# A nanobody against an MmcB-related protein

The target was a DNA repair protein, the MmcB-related protein from Alphaproteobacteria.

Target sequence: MGYAPLAEVTLPNGRRADLMALGRKGDIIIVEVKSGLEDFRIDRKWPDYAPYCDGFYFAVAPYFPEGILPDEPGLIVADAFGGAVIREAPVAPLAPARRKALTLAFARLGAMRAAGVKADTL

Starting nanobody, numbered sequentially along the chain: QVQLVESGGGLVQVGGSLRLSCVVSGSVDDPPLMGWYRQAPGKRREMVADITIAGSADYAGSVKGRFTISRDNAKKTSYLQMNNVKPEDTGVYYCRLKDFDDYWGQGTQVTVSS

Co-folded model of the target and the binder:
């Protein structure tokens, strides 16, 4: 797939992304994992991730009732062995200056974690 | 480039109400987090409220239940509805836009009189 992931990234607006990933072409995706019955309610906060990615996905287990999720975001079904994209996210391309800033912040966070520095904020 | 302009400040009697507005202009699409801070004479600037694009709001304990923050994303505007104001609410109120950098307005004076 060619995506480089960072887990548990705190965005500048205070939201925490479960997974933020950078593609080889510079595209950025965010994935929010929904699991367990406590996630049964529709999460209406997902628009807060849009300024920080080109595409947004929910990721769920095969047994999760998909119909309770908003139908605009992308959808990934994943288990212990892997994941499959069920619905591609609509692409909302980041403005060029914004992409540059996000890519730099992503790279800096990744480098700090690789050096053993505890960091989770972009 | 990015400009934040506050309006709506002024004199208000204790127990009264006042509504502040902040308009964001410049080359920013949707402000990820908009907020209000205030500074009383001789004190540090303190957070009052902020709100995300999705409408998730946080408040300082001293204003919770009395102030309401809202935003109109189409107009790139945030509002602070101040109800049941107290003398300690007196100060300069600053609009804040938080993204990778902080952006601040010039402030609008709110004076609560008895």
């Amino acid at each position: 797939m060619g995506y480089a992931p960072l887990a548990e990234v705190t965005l500048p607006n205070g939201r925490r992304a479960d997974l933020m990933a950078l593609g080889r072409k510079g595209d950025i995706i965010i994935v929010e994992v929904k699991s367990g019955l406590e996630d049964f309610r529709i999460d209406r906060k997902w628009p807060d991730y849009a300024p920080y990615c080109d595409g947004f996905y929910f990721a769920v287990a095969p047994y999760f009732p998909e119909g309770i999720l908003p139908d605009e975001p992308g959808l990934i079904v994943a288990d212990a062995f892997g994941g499959a994209v069920i619905r591609e996210a609509p692409v909302a391309p980041l403005a060029p200056a914004r992409r540059k800033a996000l890519t730099l912040a992503f790279a800096r966070l990744g480098a700090m974690r690789a050096a053993g520095v505890k960091a989770d904020t972009l | 480039q990015v400009q934040l302009v506050e309006s709506g400040g002024g004199l208000v009697q204790v127990g009264g109400s006042l509504r502040l507005s902040c308009v964001v202009s410049g080359s920013v699409d949707d402000p990820p987090l908009m907020g209000w801070y205030r500074q009383a004479p001789g004190k540090r600037r303190e957070m009052v409220a902020d709100i995300t694009i999705a409408g998730s709001a946080d408040y300082a304990g001293s204003v919770k239940g009395r102030f309401t923050i809202s935003r109109d994303n189409a107009k790139k505007t945030s509002y602070l509805q101040m109800n049941n104001v107290k003398p300690e609410d007196t100060g300069v109120y600053y609009c804040r836009l938080k993204d990778f950098d902080d952006y601040w307005g010039q402030g609008t004076q709110v004076t609560v009189s008895s």

Every structure and outcome here was computed, and none was confirmed by experiment.

## 1. A54Y and D99Q

We began with the binder mutations A54Y and D99Q, and predicted affinity was much lower than for the starting design. In CDR2, A54 had rested against target K45 and hydrogen-bonded through its backbone to target D48. In CDR3, D99 had formed a hydrogen bond to target Y52 and a salt bridge with target R98. The candidate could not be placed reliably on the target, so we can only infer that added bulk, lost charge or both were responsible.

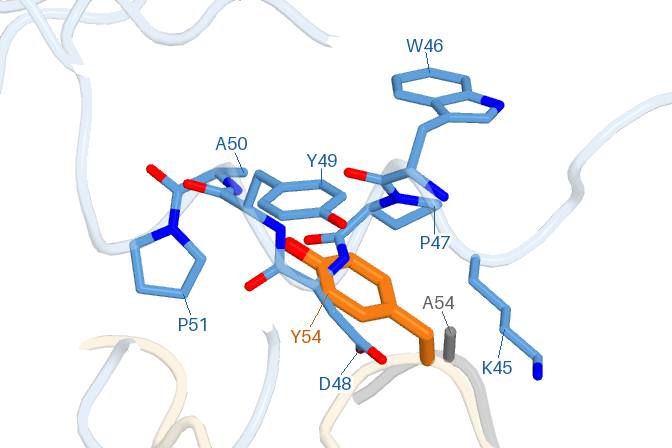
A54Y laid onto the earlier design's pose near target K45, P47 and D48, with the old side chain gray, the new one orange and target residues blue. Dashes in these pictures mark polar contacts in a single prediction; the description keeps to bonds found in a majority of the models.

## 2. T52I and D99R

T52I with D99R was predicted to weaken binding greatly. The binder's T52, in CDR2, had hydrogen-bonded to target D48, and isoleucine has no hydroxyl to offer. Arginine put a positive charge where D99 had paired with the positive target R98. Either could have hurt, but there was no trustworthy pose to inspect.

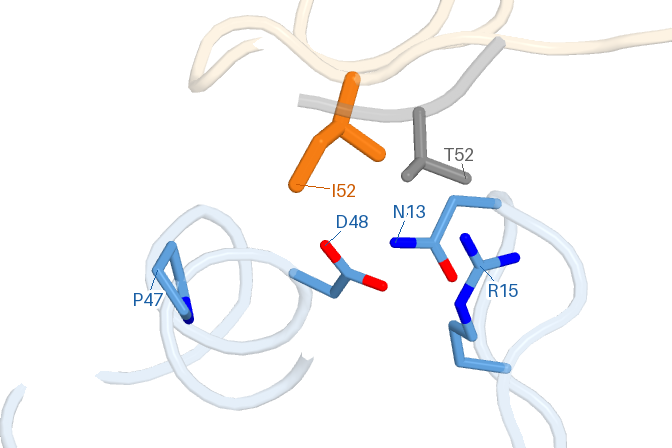
T52I beside target N13, R15 and D48.

## 3. P31K and S56N

The candidate carrying P31K and S56N was predicted to bind better, and it became the running best. In CDR1, P31 had made no consistent contact, whereas K31 lay against target P51 and R98. In CDR2, S56 had hydrogen-bonded to target R15, while the asparagine bonded to target D48 and the backbone of target R44.

The neighbours shifted too. Binder D29 gained a salt bridge with target R98, and binder F100 reached target A105, while binder P32 left target Y52 and binder I53 lost its hold on target D48 and P51. We cannot divide the credit between the mutations.

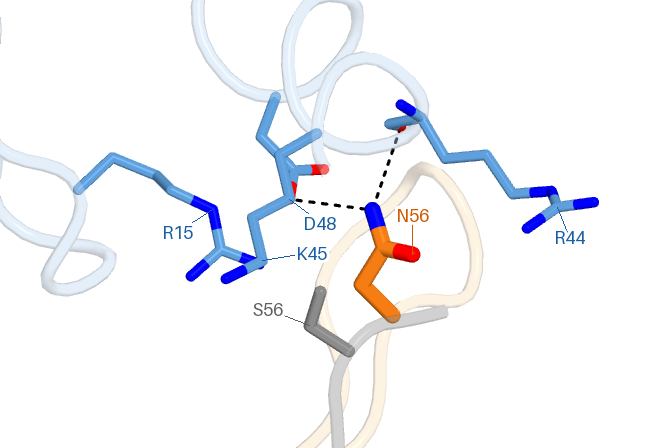
S56N among target R15, R44, K45 and D48.

## 4. I53V and D58E

Predicted affinity was higher again with I53V and D58E, both in CDR2, and both were carried forward. Valine, like isoleucine, only grazed target P51. D58 had merely brushed target R15, but the longer glutamate formed a salt bridge with target K45. The extra reach is a plausible explanation, though it was not tested alone.

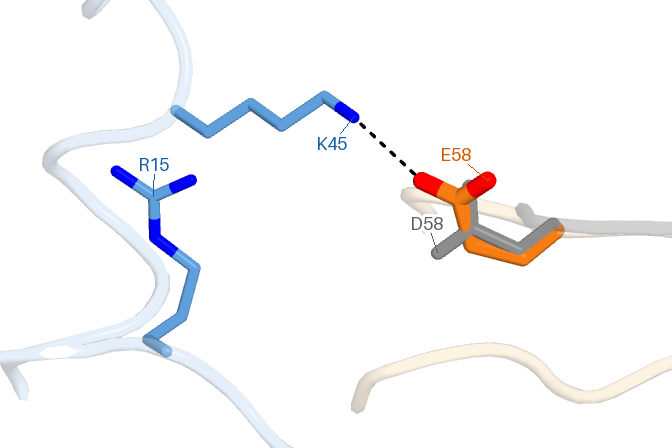
D58E with target R15 and K45.

## 5. D99E and F100Y

D99E and F100Y, side by side in CDR3, gave a candidate predicted to bind much worse than the running best. Glutamate kept the aspartate's bonds to target Y52 and R98 and also touched target P12. F100 had nestled among target P12, Y52, A101, L102 and A105. Tyrosine retained P12 and A101 and hydrogen-bonded to target R98, but lost the rest.

Notice that new polar contacts, including some between CDR2 and target R15, did not compensate. Perhaps the hydroxyl suited this largely nonpolar patch poorly, or the longer acid displaced the loop.

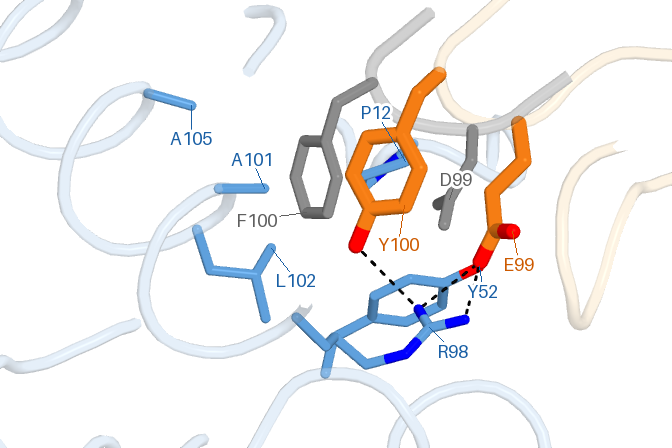
F100Y and D99E near target P12, Y52, R98 and L102.

## 6. K31M and N56Q

With K31M and N56Q, predicted affinity was far lower. Methionine kept none of the lysine's contacts with target P51 and R98. Glutamine gave up the asparagine's hydrogen bond to target D48 and lay against target K45, which lost its salt bridge with binder E58. Binder D30 replaced D29 as a partner for target R98. Both loops had rearranged, so either mutation might have carried the cost.

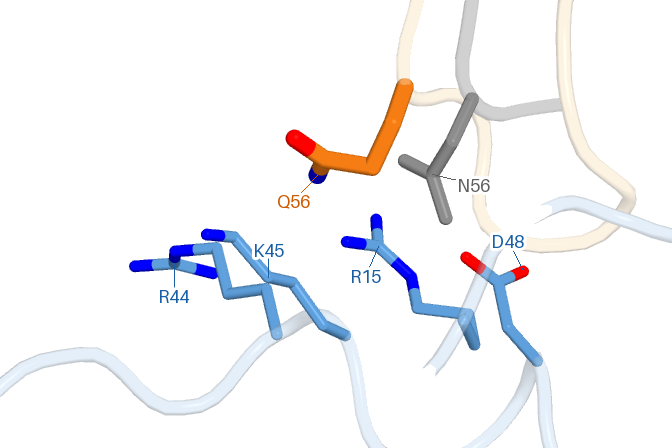
N56Q near target R44, K45 and D48.

## 7. N56F and F100L

Next came N56F and F100L, which were predicted to weaken binding sharply. The ring at binder position 56 leaned on target R44 and K45, and the side-chain bond to target D48 disappeared, as did the pairing of binder E58 with target K45. Leucine at 100 held target A101 and L102 but missed P12, Y52 and A105. It was probably too small to cover the patch as phenylalanine had.

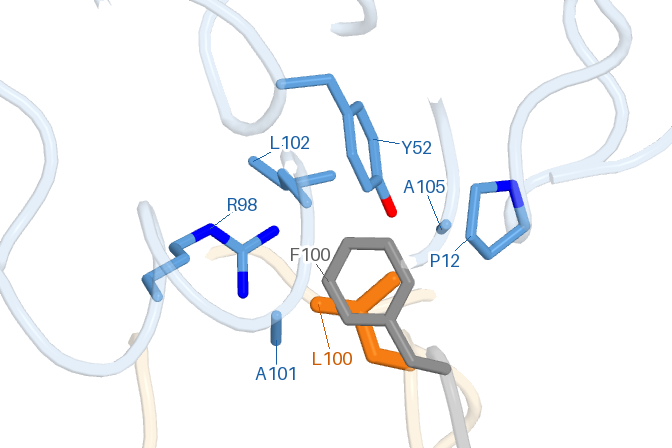
F100L facing target P12, Y52, A101 and L102.

## 8. P32G and D102E

P32G in CDR1 and D102E in CDR3 were predicted to strengthen binding, making this candidate the new running best. Neither position touched the target consistently, before or after, so the contacts do not explain the gain. Glycine may have let CDR1 settle differently, but that is a guess.

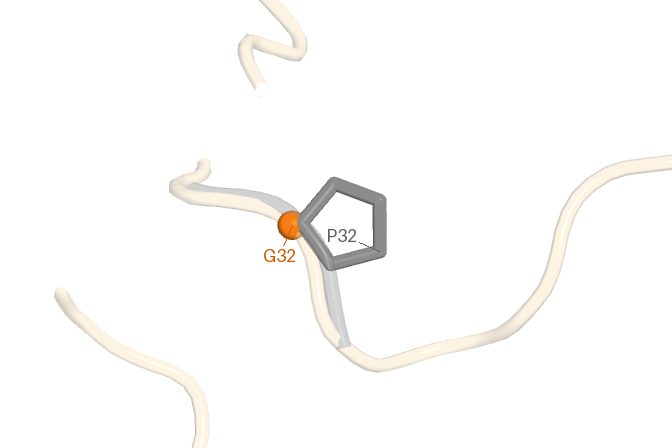
P32G, with no target residue close enough to be drawn.

## 9. K31T and A54L

The candidate with K31T and A54L was predicted to bind far worse. Threonine hydrogen-bonded to target R98, where lysine had rested against it. Leucine sat against target P47, just as alanine had in the running best. Such modest changes hardly account for the size of the drop, though crowding at binder position 54 or the loss of the long lysine could have contributed.

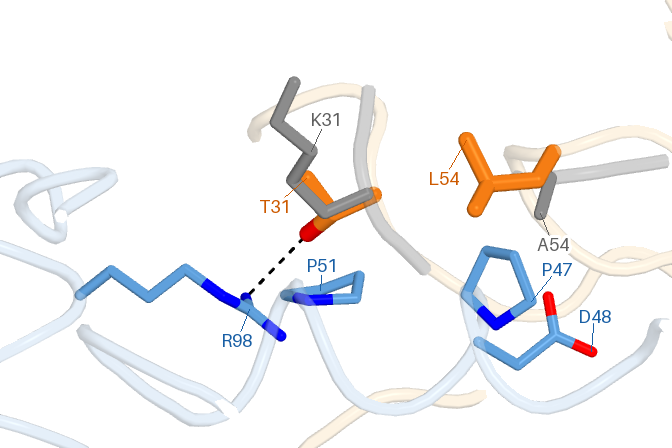
K31T and A54L with target P47, D48, P51 and R98.

## 10. N56I and F100L

Predicted affinity was much lower with N56I and F100L. Isoleucine could not make the asparagine's hydrogen bond to target D48 and rested on target K45, which again lost binder E58. Leucine touched target R98 and L102, leaving P12, Y52 and A101, while binder K31 slipped off target R98. As with glutamine and phenylalanine, a larger residue at 56 seemed to disturb the surrounding polar network.

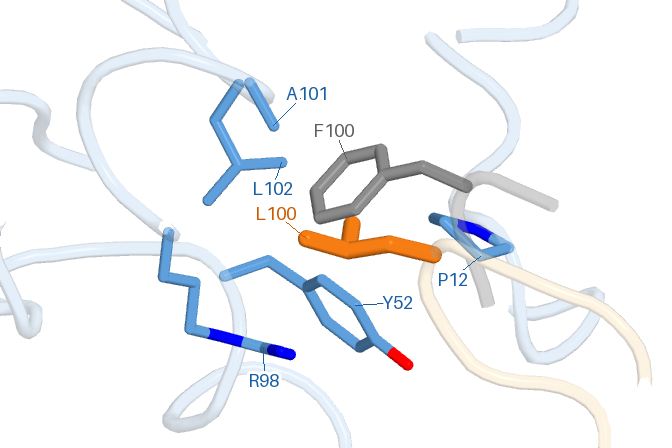
F100L near target Y52, R98 and L102.

## 11. D99N and F100S

Together, D99N and F100S were predicted to weaken binding severely. Asparagine removed the charge that had paired with target R98, and serine removed the ring that had covered target P12, Y52, A101 and L102. No dependable pose emerged, which suggests that this stretch of CDR3 anchored the binder.

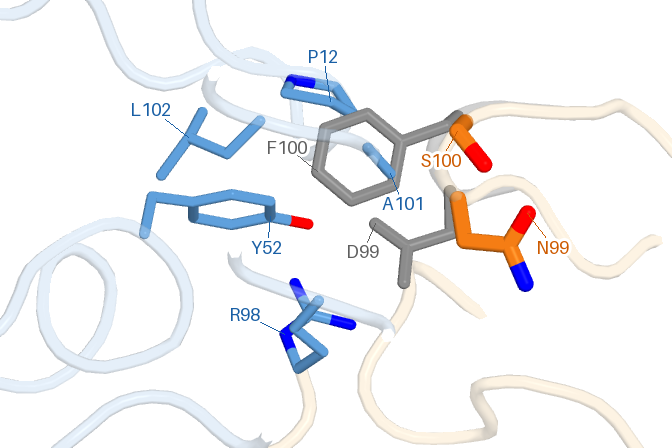
F100S and D99N laid onto the earlier design's pose near target P12, Y52, R98 and L102.

## 12. A54G and E58D

For A54G with E58D, predicted affinity was lower. Glycine lost the alanine's contact with target P47, although its backbone hydrogen-bonded to target D48. E58 had by now been forming salt bridges with target R15 and K45, and the shorter aspartate held neither. This candidate alone could not tell us which loss mattered.

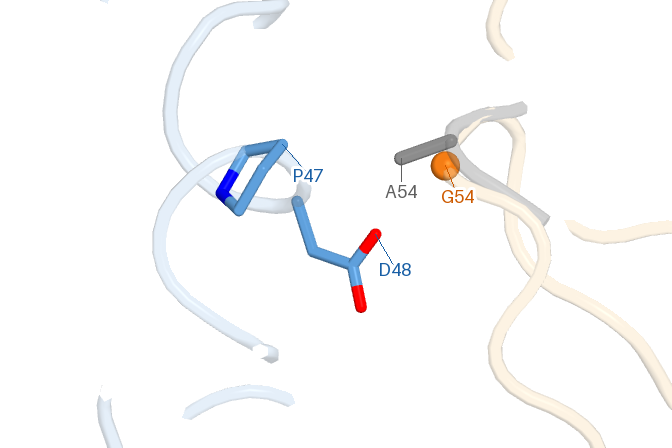
A54G beside target P47 and D48.

## 13. T52P and K98Q

T52P and K98Q left the nanobody predicted to bind worse. Proline still touched target D48 but could not hydrogen-bond to it. At binder position 98, in CDR3, glutamine only skimmed target P12, as lysine had. The missing hydroxyl is the more visible explanation, though either mutation could have altered a loop's shape.

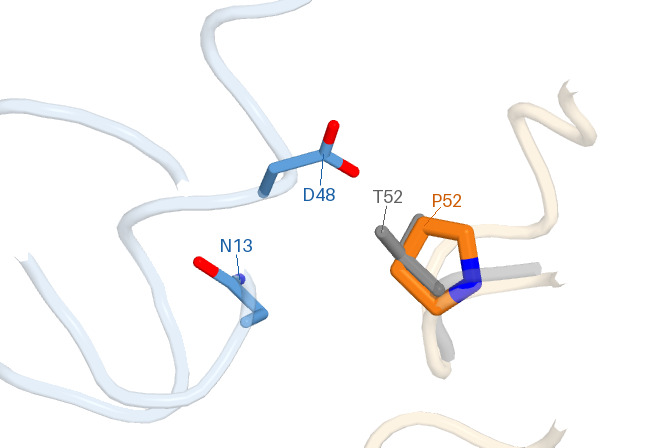
T52P with target N13 and D48.

## 14. A54S and F100L

Predicted affinity was also lower with A54S and F100L. Serine stayed against target P47 and added hydrogen bonds to its backbone and to target D48. Leucine kept target A101 and L102 but again missed P12 and Y52. The drop was smaller than in the earlier F100L candidates, perhaps because binder N56 remained or because the serine helped.

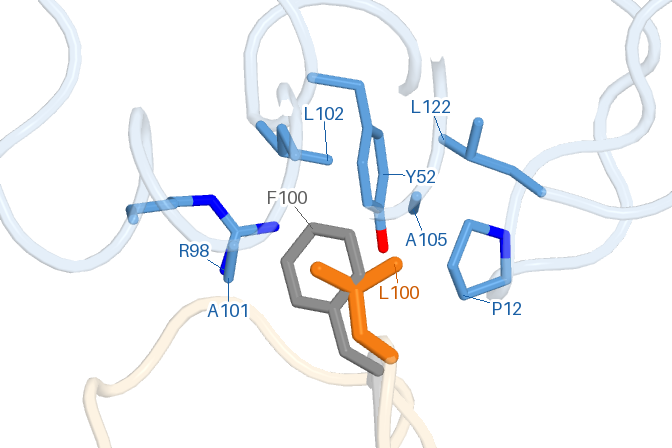
F100L among target P12, Y52, A101 and L102.

## 15. N56S and E58D

N56S with E58D left predicted affinity essentially unchanged, and the running best stayed as it was. Serine preserved the hydrogen bond to target D48, which binder A54 now touched as well. Aspartate lost the glutamate's salt bridges and only brushed target R15.

So those bridges looked dispensable, at least alongside serine. That makes A54G the likelier cause of the drop in candidate 12, and cautions us against crediting D58E alone in candidate 4.

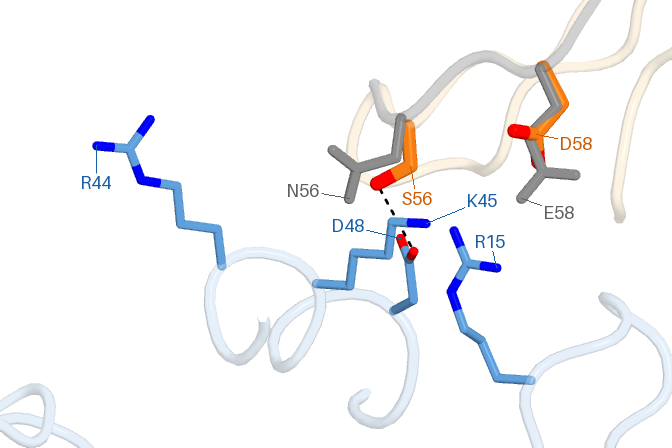
N56S and E58D near target R15, K45 and D48.

## 16. T52Y and D99F

The candidate with T52Y and D99F was predicted to bind much worse. A bulky ring replaced the small threonine that had bonded to target D48, and another replaced the aspartate that had engaged target Y52 and R98. With no credible pose, we can only suspect crowding and lost polar bonds.

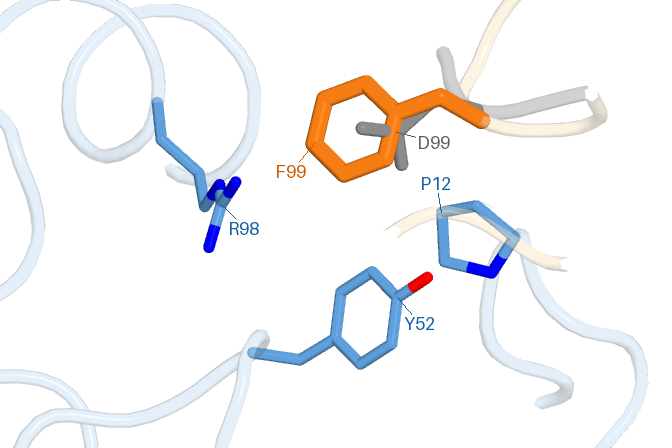
D99F near target P12, Y52 and R98.

## What this target wants

The best design overall was candidate 8, carrying P31K, P32G, I53V, S56N, D58E and D102E. It had a confidently modelled interface and was predicted to bind far better than the starting nanobody.

Final sequence: QVQLVESGGGLVQVGGSLRLSCVVSGSVDDKGLMGWYRQAPGKRREMVADITVAGNAEYAGSVKGRFTISRDNAKKTSYLQMNNVKPEDTGVYYCRLKDFDEYWGQGTQVTVSS

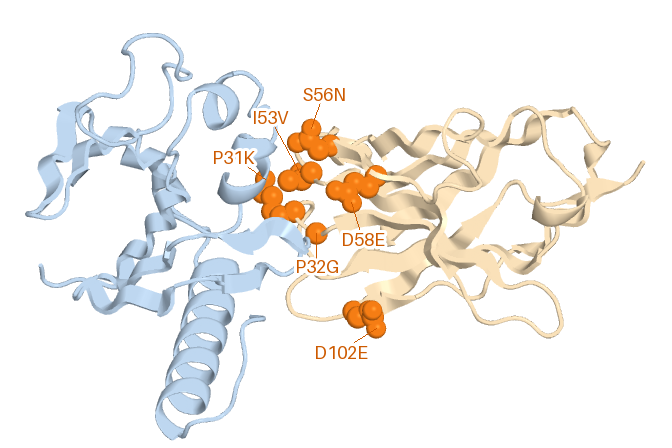
The final complex, with the target pale blue, the binder pale orange and side chains that differ from the start as orange spheres.

Mutations always came in pairs, so the lessons for individual positions are inferences. In CDR3, the predictions favored aspartate at 99, bonded to target Y52 and R98, next to phenylalanine at 100, spread over target P12, Y52, A101 and L102. Every candidate that changed either had lower predicted affinity, even with a close chemical relative.

In CDR2, they favored small hydrogen-bond donors facing target D48: threonine at 52, and asparagine or serine at 56. Alanine suited position 54, against target P47. Glutamate at 58 reached target R15 and K45, though aspartate was tolerated alongside serine at 56. In CDR1, the favored arrangement placed D29 and K31 against target R98 and L33 against target N13, with glycine at 32.

The predictions argued against bulky side chains at binder positions 52, 54 and 56, against replacing K31, and most consistently against disturbing D99 and F100.